# Side-chain edits to a helical minibinder against a bacterial DUF1905 protein

The site on this bacterial DUF1905 domain-containing protein poses a mixed chemical problem. Its strands expose aromatic and aliphatic side chains beside charged ones, while the neighbouring loops offer glycines, a proline and a phenylalanine. A binder has to cover the nonpolar surface without stranding polar groups away from water or a partner.

Target sequence: MSDHVFHAQVWEHSPDEPGSRHFLTLPADVAEDVAFEAGPRGGFGSVRVEVTVGRSTWRTSLFPDSKAGTFVLPMKKPVRLANDLHAGDTCEVRLTLVGS

Starting binder, 85 residues: NKEFNEFLKRYKKNSEKFFKDVLKALKKAGDKEFIKGLKIAKKKIEEAIKIGEKGVKSKKNRKKLMSKIEIIFAHAMGLKDDVEN

Co-folded model of the target and the binder:
């Protein structure tokens, strides 16, 4: 069971539009390892993961970013509030693939 | 170019049902700001798919457009998750 540990900066998609969202971008080397471990992916190419950031652990999906050759990780509001994270902040991420 | 066309067809076909389902969830929760955000995202994906269907010659530009669609889709998934959790 592989743990992936890395640092990433929180960024905001569509900050000037209603319903904006926050993401992290996986470093390229981590994304390569995740893609190899996940194997063939269905549907929209997402990978189901369990993520730990600070005091929060939750399950979500990684989504591909074809230009960057990596994945983006959604940073939902309860997690950001619990860990005082804002766009521009860097955090340590631990993630593990779950069920494929 | 074949993979790009398959990508466009997949997102066009599957996104229509997806946005309908997310809109239903957002209306049930009554969050007007998220509903506005979803409608903008839907419009952006539809416009991006139309651009792609006209043909995108450069491999770099095809990946750029795919990434734009992928990020908008990830955004909309997040709105659904936010109202259901």
């Amino acid at each position: 069971m592989s743990d992936h540990v890395f640092h990433a900066q929180v960024w905001e998609h569509s900050p000037d539009e209603p319903g904006s969202r926050h993401f992290l971008t996986l470093p390229a080397d981590v994304a390569e390892d995740v893609a190899f471990e996940a194997g063939p992916r269905g549907g929209f190419g997402s990978v189901r993961v369990e993520v730990t950031v600070g005091r929060s652990t939750w399950r979500t999906s990684l989504f591909p970013d074809s230009k960057a050759g990596t994945f983006v990780l959604p940073m939902k509001k309860p997690v950001r509030l619990a860990n005082d994270l804002h766009a521009g902040d860097t955090c340590e991420v631990r993630l593990t693939l779950v069920g494929s | 170019n074949k993979e790009f066309n398959e990508f466009l067809k997949r997102y066009k076909k599957n996104s229509e049902k997806f946005f309908k389902d997310v809109l239903k969830a957002l209306k049930k929760a009554g969050d007007k700001e998220f509903i506005k955000g979803l409608k903008i995202a839907k419009k952006k994906i539809e416009e991006a798919i139309k651009i792609g269907e006209k043909g995108v010659k450069s491999k770099k530009n095809r990946k750029k457009l795919m990434s734009k669609i992928e990020i908008i889709f990830a955004h909309a998934m997040g709105l659904k998750d936010d109202v259901e959790n």

All structures and binding effects described here were computed, and none was measured.

In the starting model, binder helix 3 lay across the target's strands, meeting His13, Arg21, Phe23, Phe63 and Asp65. Helix 1 met the target loop carrying Gly43 and Phe44, and helix 2 met the loop carrying Glu17 and Pro18. Each round made one edit to the best design so far and was compared with that design.

## Helix 3 and the target's strands

Round 1 changed binder Asp82 to Glu, and the design ranked better. The aspartate had formed a salt bridge with target Arg21. Glutamate, longer by one methylene, kept that bridge, packed against target Arg21, Lys76 and Lys77, and hydrogen-bonded to the Lys77 backbone. The extra reach into this basic patch probably outweighed a lost contact between binder Phe73 and target Phe63. Glu82 was carried forward.

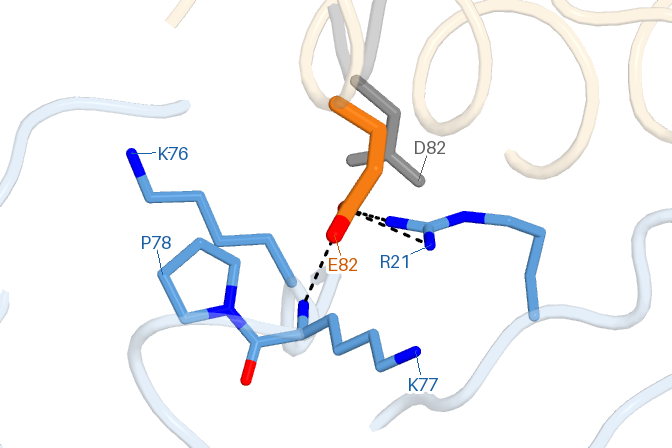
Binder Asp82 (gray) to Glu (orange), with target Arg21, Lys76, Lys77 and Pro78 in blue. Dashes in these pictures mark polar contacts in a single prediction; the text counts only contacts that most of the models share.

In round 2, binder Ile71 to Gly gave a far lower predicted affinity. Isoleucine had rested against target His13, Asp65 and Val72, whereas glycine held no lasting contact. Removing the side chain probably left a gap, and glycine also tends to destabilize helices. A new hydrogen bond from binder Asp81 to target Thr60 did not compensate, and Ile71 stayed.

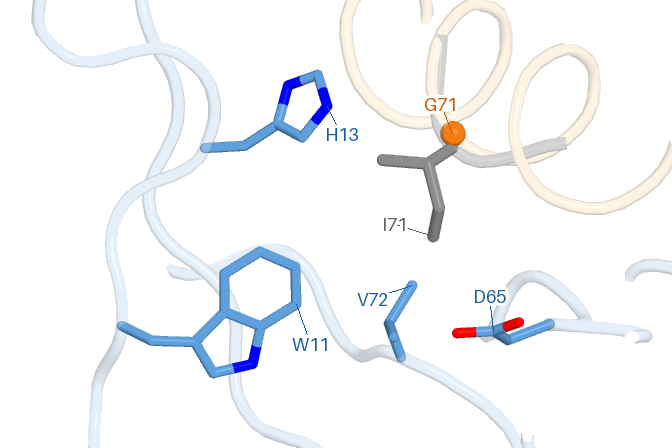
Binder Ile71 to Gly, with target Trp11, His13, Asp65 and Val72.

Round 3, binder Ile72 to Ser, left the ranking about the same. Neither residue engaged the target consistently, which may explain the tolerance. Elsewhere, hydrogen bonds formed to target Ser14 and Thr60, while one to His13 and packing against Ser20 and Ser66 disappeared. The edit was not kept.

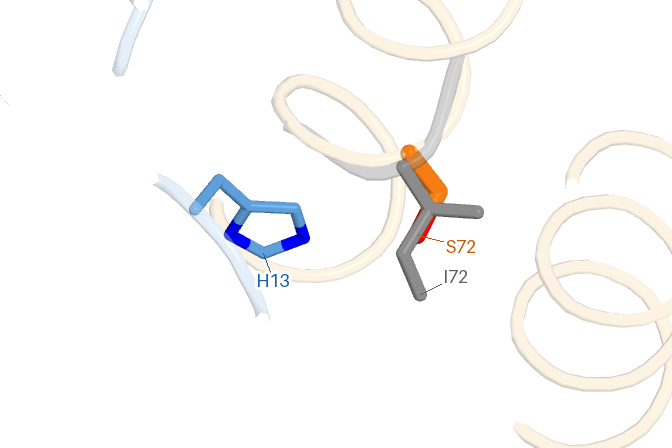
Binder Ile72 to Ser, near target His13.

With binder Ile71 to Ser in round 4, the design was predicted to bind far more weakly. Of isoleucine's partners, target His13, Asp65 and Val72, serine only grazed His13. Binder His75 also lost its contacts with target Gly19 and Ser20. Like glycine, serine apparently lacked the nonpolar bulk to fill this space, so Ile71 was retained.

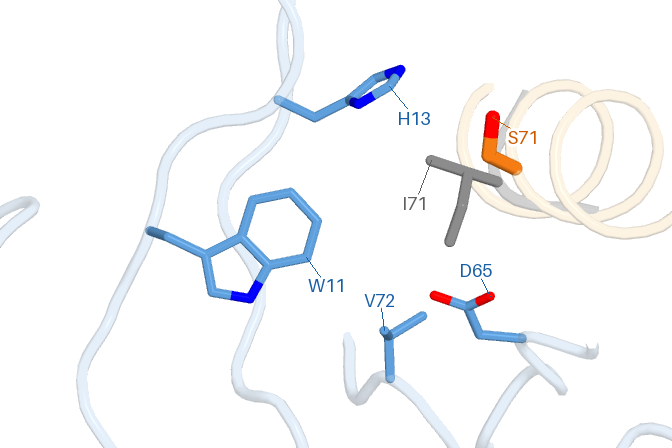
Binder Ile71 to Ser, with target Trp11, His13, Asp65 and Val72.

Round 5 changed binder Ala76 to Val, which ranked worse. Neither side chain had a stable target contact, and binder Ile71 even gained one with target Trp11, so the contacts do not explain the result. Valine's β-branch may have suited the helix less well. Ala76 remained.

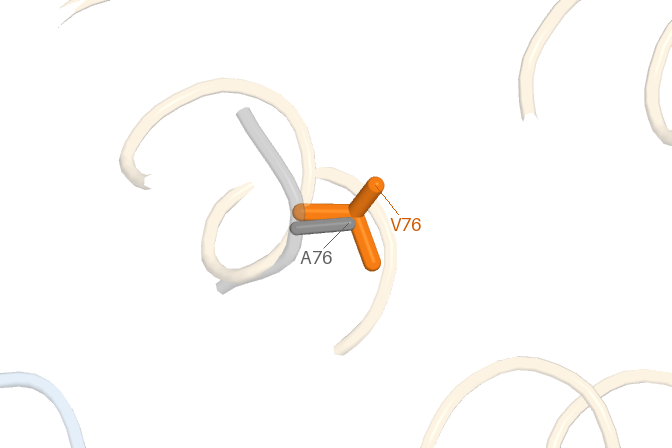
Binder Ala76 to Val, with no target residue near enough to be shown.

In round 6, binder Ala74 to Glu ranked far worse. Alanine's methyl group had sat against target Phe23 and Phe63. The variant could not be placed reliably on the target, so its contacts are unknown. A larger, charged side chain would plausibly be both crowded and poorly hydrated against these rings. The edit was dropped.

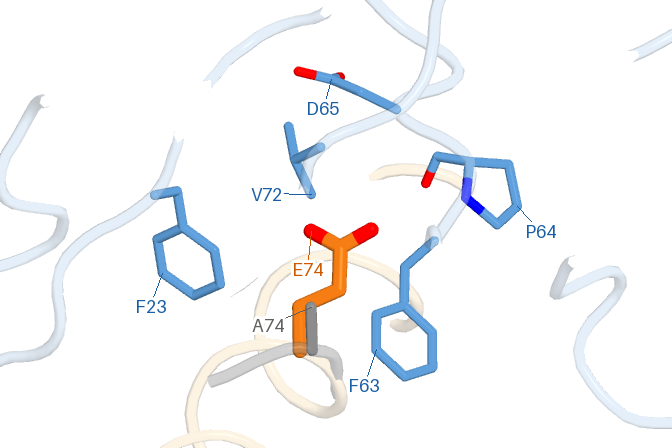
Binder Ala74 to Glu, with target Phe23, Phe63, Pro64, Asp65 and Val72.

Binder Leu79 to Val, in round 7, lowered the predicted affinity. Leucine had reached target Gly19 and Arg21, but the shorter valine held neither, and binder His75 lost its hydrogen bond and packing with target His13. Leucine's length may therefore have helped to seat the neighbouring turn of the helix as well. Leu79 was kept.

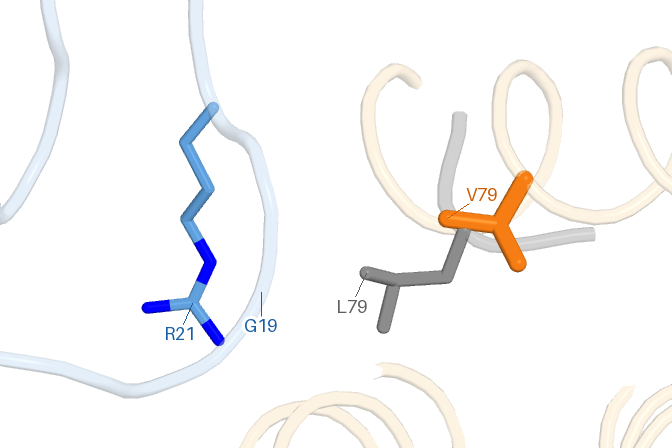
Binder Leu79 to Val, beside target Gly19 and Arg21.

## Helix 1 and the target's Phe44 loop

Round 8 changed binder Phe18 to Trp, and the variant was predicted to bind more weakly. Both rings lay against target Phe44. However, binder Tyr11 lost its hydrogen bond to that residue's backbone, and binder Phe34 and Lys36 lost contact with target Gly19 and Pro18, respectively. The larger indole may have displaced its surroundings. Phe18 stayed.

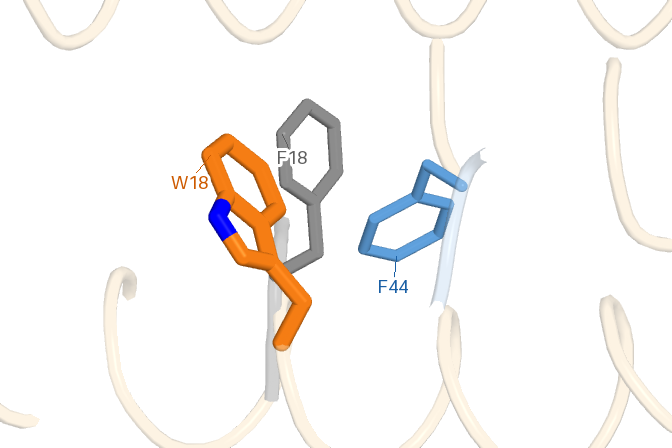
Binder Phe18 to Trp, beside target Phe44.

In round 9, binder Arg10 to Gln ranked worse. Arginine had donated a hydrogen bond to the backbone of target Gly43, while glutamine only brushed target Phe44. Glutamine can also donate hydrogen bonds, but was probably too short to make this one. The edit was set aside.

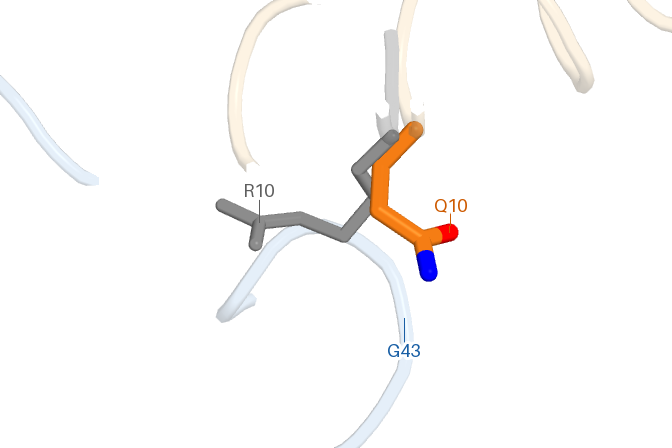
Binder Arg10 to Gln, near target Gly43.

After binder Asn14 to Tyr in round 10, predicted affinity was lower. Tyrosine packed against target Phe44, as asparagine had, and binder Ile71 gained a contact with target Trp11. These contacts offer no clear cause, although the ring may have been too bulky for the position. Asn14 was retained.

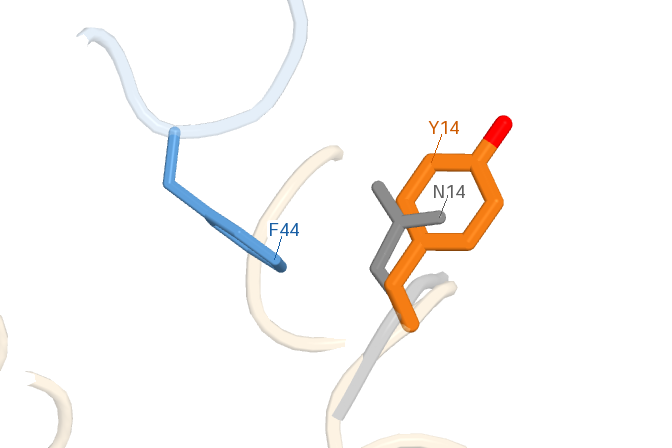
Binder Asn14 to Tyr, beside target Phe44.

## The target's loops and the adjoining strands

Round 11 changed binder Glu33 to Lys in helix 2, and the design ranked worse. Glutamate had only skimmed target Pro18 and Gly19, whereas lysine settled against Pro18. The closer contact does not account for the decline. Reversing the charge in an already lysine-rich helix may have been unfavorable. Glu33 remained.

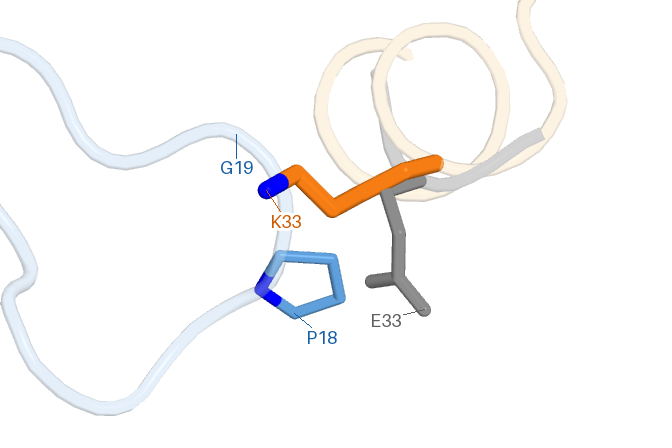
Binder Glu33 to Lys, with target Pro18 and Gly19.

In round 12, binder Ile71 to Leu left predicted affinity essentially unchanged. Leucine kept the contact with target His13 and exchanged target Asp65 and Val72 for Trp11 and Phe23. Nearby, packing against target Lys67 passed from binder Ser67 to Lys63. Taken with glycine and serine, this suggested that position 71 needed nonpolar volume more than an exact shape. Ile71 stayed in place.

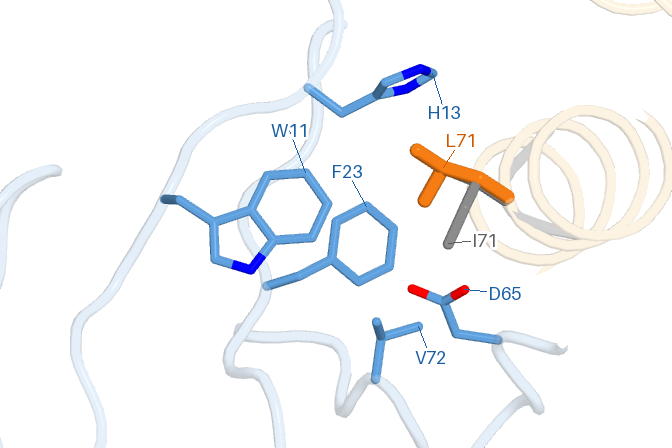
Binder Ile71 to Leu, with target Trp11, His13, Phe23, Asp65 and Val72.

Binder Phe18 to Asn, in round 13, ranked about level with the best design so far. The smaller amide still met target Phe44. Binder Phe73 and Asp81 gained contacts with target Phe63 and Thr60, respectively, while binder Leu79 lost target Gly19. Position 18 thus seemed not to need a ring, tolerating a smaller residue better than tryptophan. The edit was not adopted.

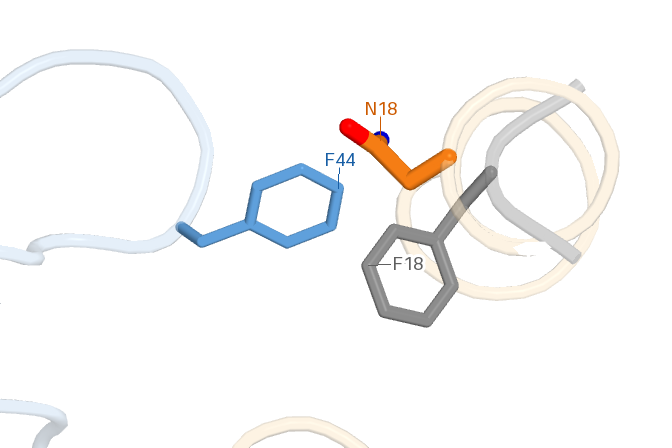
Binder Phe18 to Asn, beside target Phe44.

Round 14 changed binder Phe34 to Thr, and predicted binding weakened. The phenyl ring had covered target Gly19, which threonine did not. Binder His75 also lost its hold on target His13, and binder Ile71 lost target Asp65, although binder Phe73 regained target Phe63. Because glycine has no side chain to meet a partner halfway, a large residue may have been needed to reach it. Phe34 was kept.

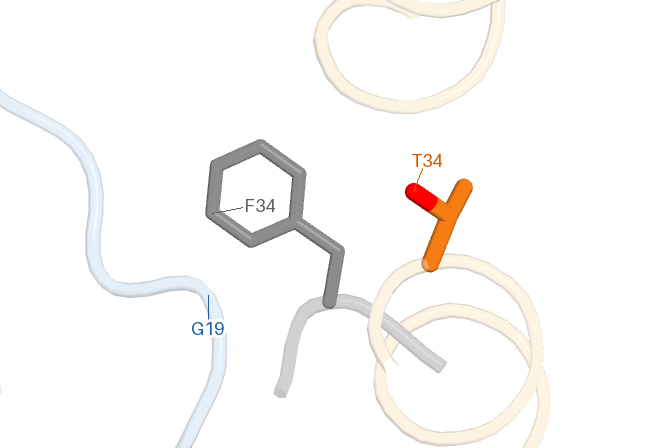
Binder Phe34 to Thr, near target Gly19.

In round 15, binder Glu33 to Tyr ranked worse. In place of glutamate's glancing contact, tyrosine lay against target Pro18 and Gly19 and hydrogen-bonded to the Gly19 backbone. Binder Ile71 gained target Trp11, and binder Lys63 lost target Ser66. Both replacements at position 33 had added contact there without benefit, so the negative charge may have mattered more. Glu33 stayed.

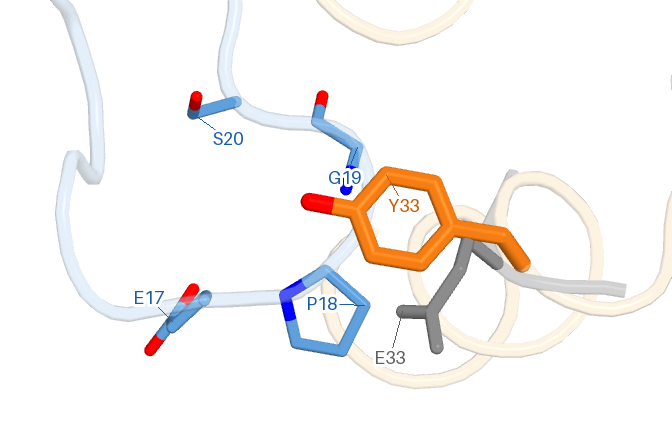
Binder Glu33 to Tyr, with target Glu17, Pro18, Gly19 and Ser20.

With binder Asn14 to Met in round 16, the design was predicted to bind more weakly. Methionine kept the contact with target Phe44 and added Gly43, while helix 3 gained contacts with target Trp11 and Phe63. Those gains leave the outcome unexplained, but together with tyrosine the result suggested a preference for a compact polar residue. The edit was discarded.

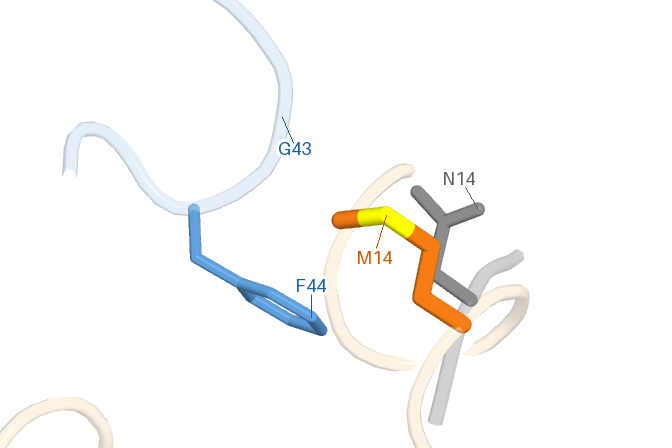
Binder Asn14 to Met, with target Gly43 and Phe44.

## The C-terminal part of helix 3

Round 17 changed binder Glu82 to Ser, and predicted affinity was far lower. Serine hydrogen-bonded to target Arg21 but gave up the salt bridge and the contacts with target Lys76 and Lys77. Binder His75 also lost target His13 and Ser20, and a new salt bridge from binder Asp81 to target Arg48 did not make up the difference. Comparing serine, aspartate and glutamate suggested that both charge and length counted. Glu82 was retained.

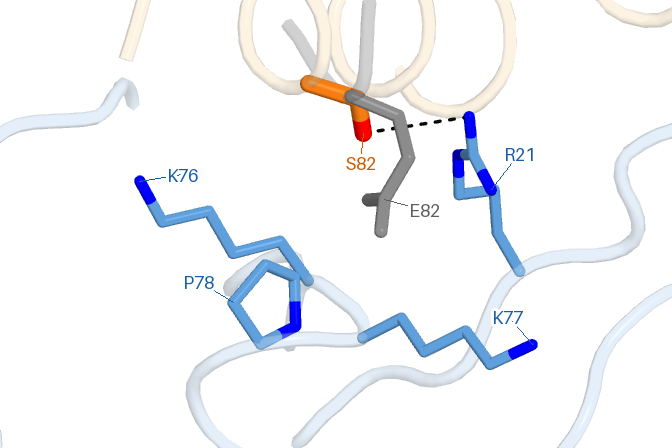
Binder Glu82 to Ser, with target Arg21, Lys76, Lys77 and Pro78.

In round 18, binder Met77 to Trp ranked far better. Methionine had touched only target Phe63, whereas the indole spread across target Thr60, Ser61, Phe63 and Pro74. Its broad, rigid face probably covered surface that the slender methionine had left open. Binder Phe73 and Lys63 also gained contacts with target Phe63 and Lys67, respectively, although binder Tyr11 lost its hydrogen bond to the target Phe44 backbone. Trp77 was carried forward.

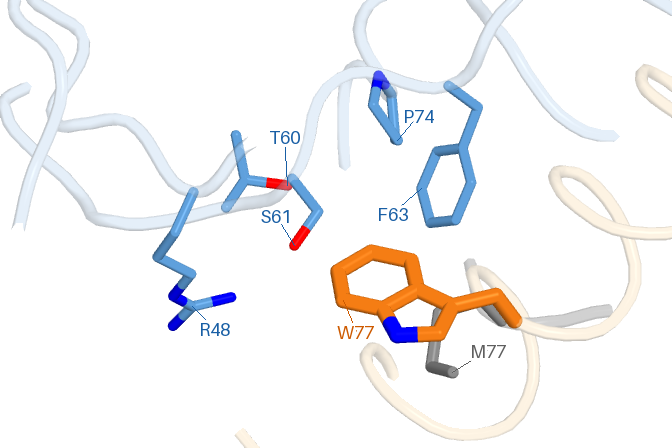
Binder Met77 to Trp, with target Arg48, Thr60, Ser61, Phe63 and Pro74.

Round 19 changed binder Phe73 to Ile, and the design was predicted to bind more tightly. Isoleucine had the same partners as phenylalanine, target Phe44 and Phe63. Around it, binder Tyr11 recovered its backbone hydrogen bond to target Phe44, binder Phe18 packed against that residue, and binder Lys64 reached target Lys67. One helical turn from the bulky Trp77, a smaller nonpolar side chain may have let the target loop settle against helix 1. Ile73 was kept.

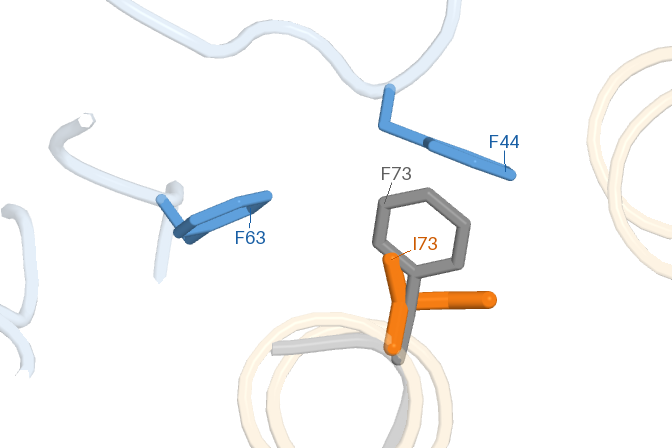
Binder Phe73 to Ile, with target Phe44 and Phe63.

## The interface as a whole

The best design overall combined Asp82 to Glu, Met77 to Trp and Phe73 to Ile, all in helix 3. It ranked far better than the start, and its interface was modelled with confidence.

Final binder sequence: NKEFNEFLKRYKKNSEKFFKDVLKALKKAGDKEFIKGLKIAKKKIEEAIKIGEKGVKSKKNRKKLMSKIEIIIAHAWGLKDEVEN

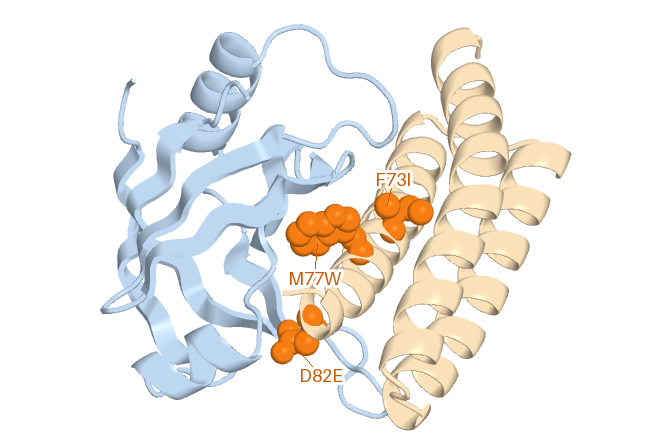
The whole final complex, with the target in pale blue, the binder in pale orange and the side chains that differ from the start as orange spheres.

The predictions favored a binder anchored by helix 3, with side chains sized to the surface beneath them. Position 71 called for a bulky aliphatic residue, Ile or Leu, against target His13, and position 74 for a small one, Ala, against target Phe23 and Phe63. Trp at 77 suited the broader patch around target Phe63 and Pro74, and in its presence Ile was preferred to Phe at 73. Leu at 79 reached target Gly19 and Arg21, while Glu at 82 supplied the charge and length to engage target Arg21, Lys76 and Lys77.

At the target's loops, the predictions favored keeping binder Arg10 for its backbone hydrogen bond, Phe34 for its reach, the compact Asn14 and the acidic Glu33. Binder positions 18 and 72 each tolerated a smaller polar residue.

The predictions weighed most heavily against Gly or Ser at binder position 71, Glu at 74 and Ser at 82, and also disfavored Val at 76 or 79 and Trp at 18. Added contact alone was a poor guide: larger side chains ranked worse at positions 14 and 33, facing the target's loops, whereas a large ring was strongly favored at 77, over its strands.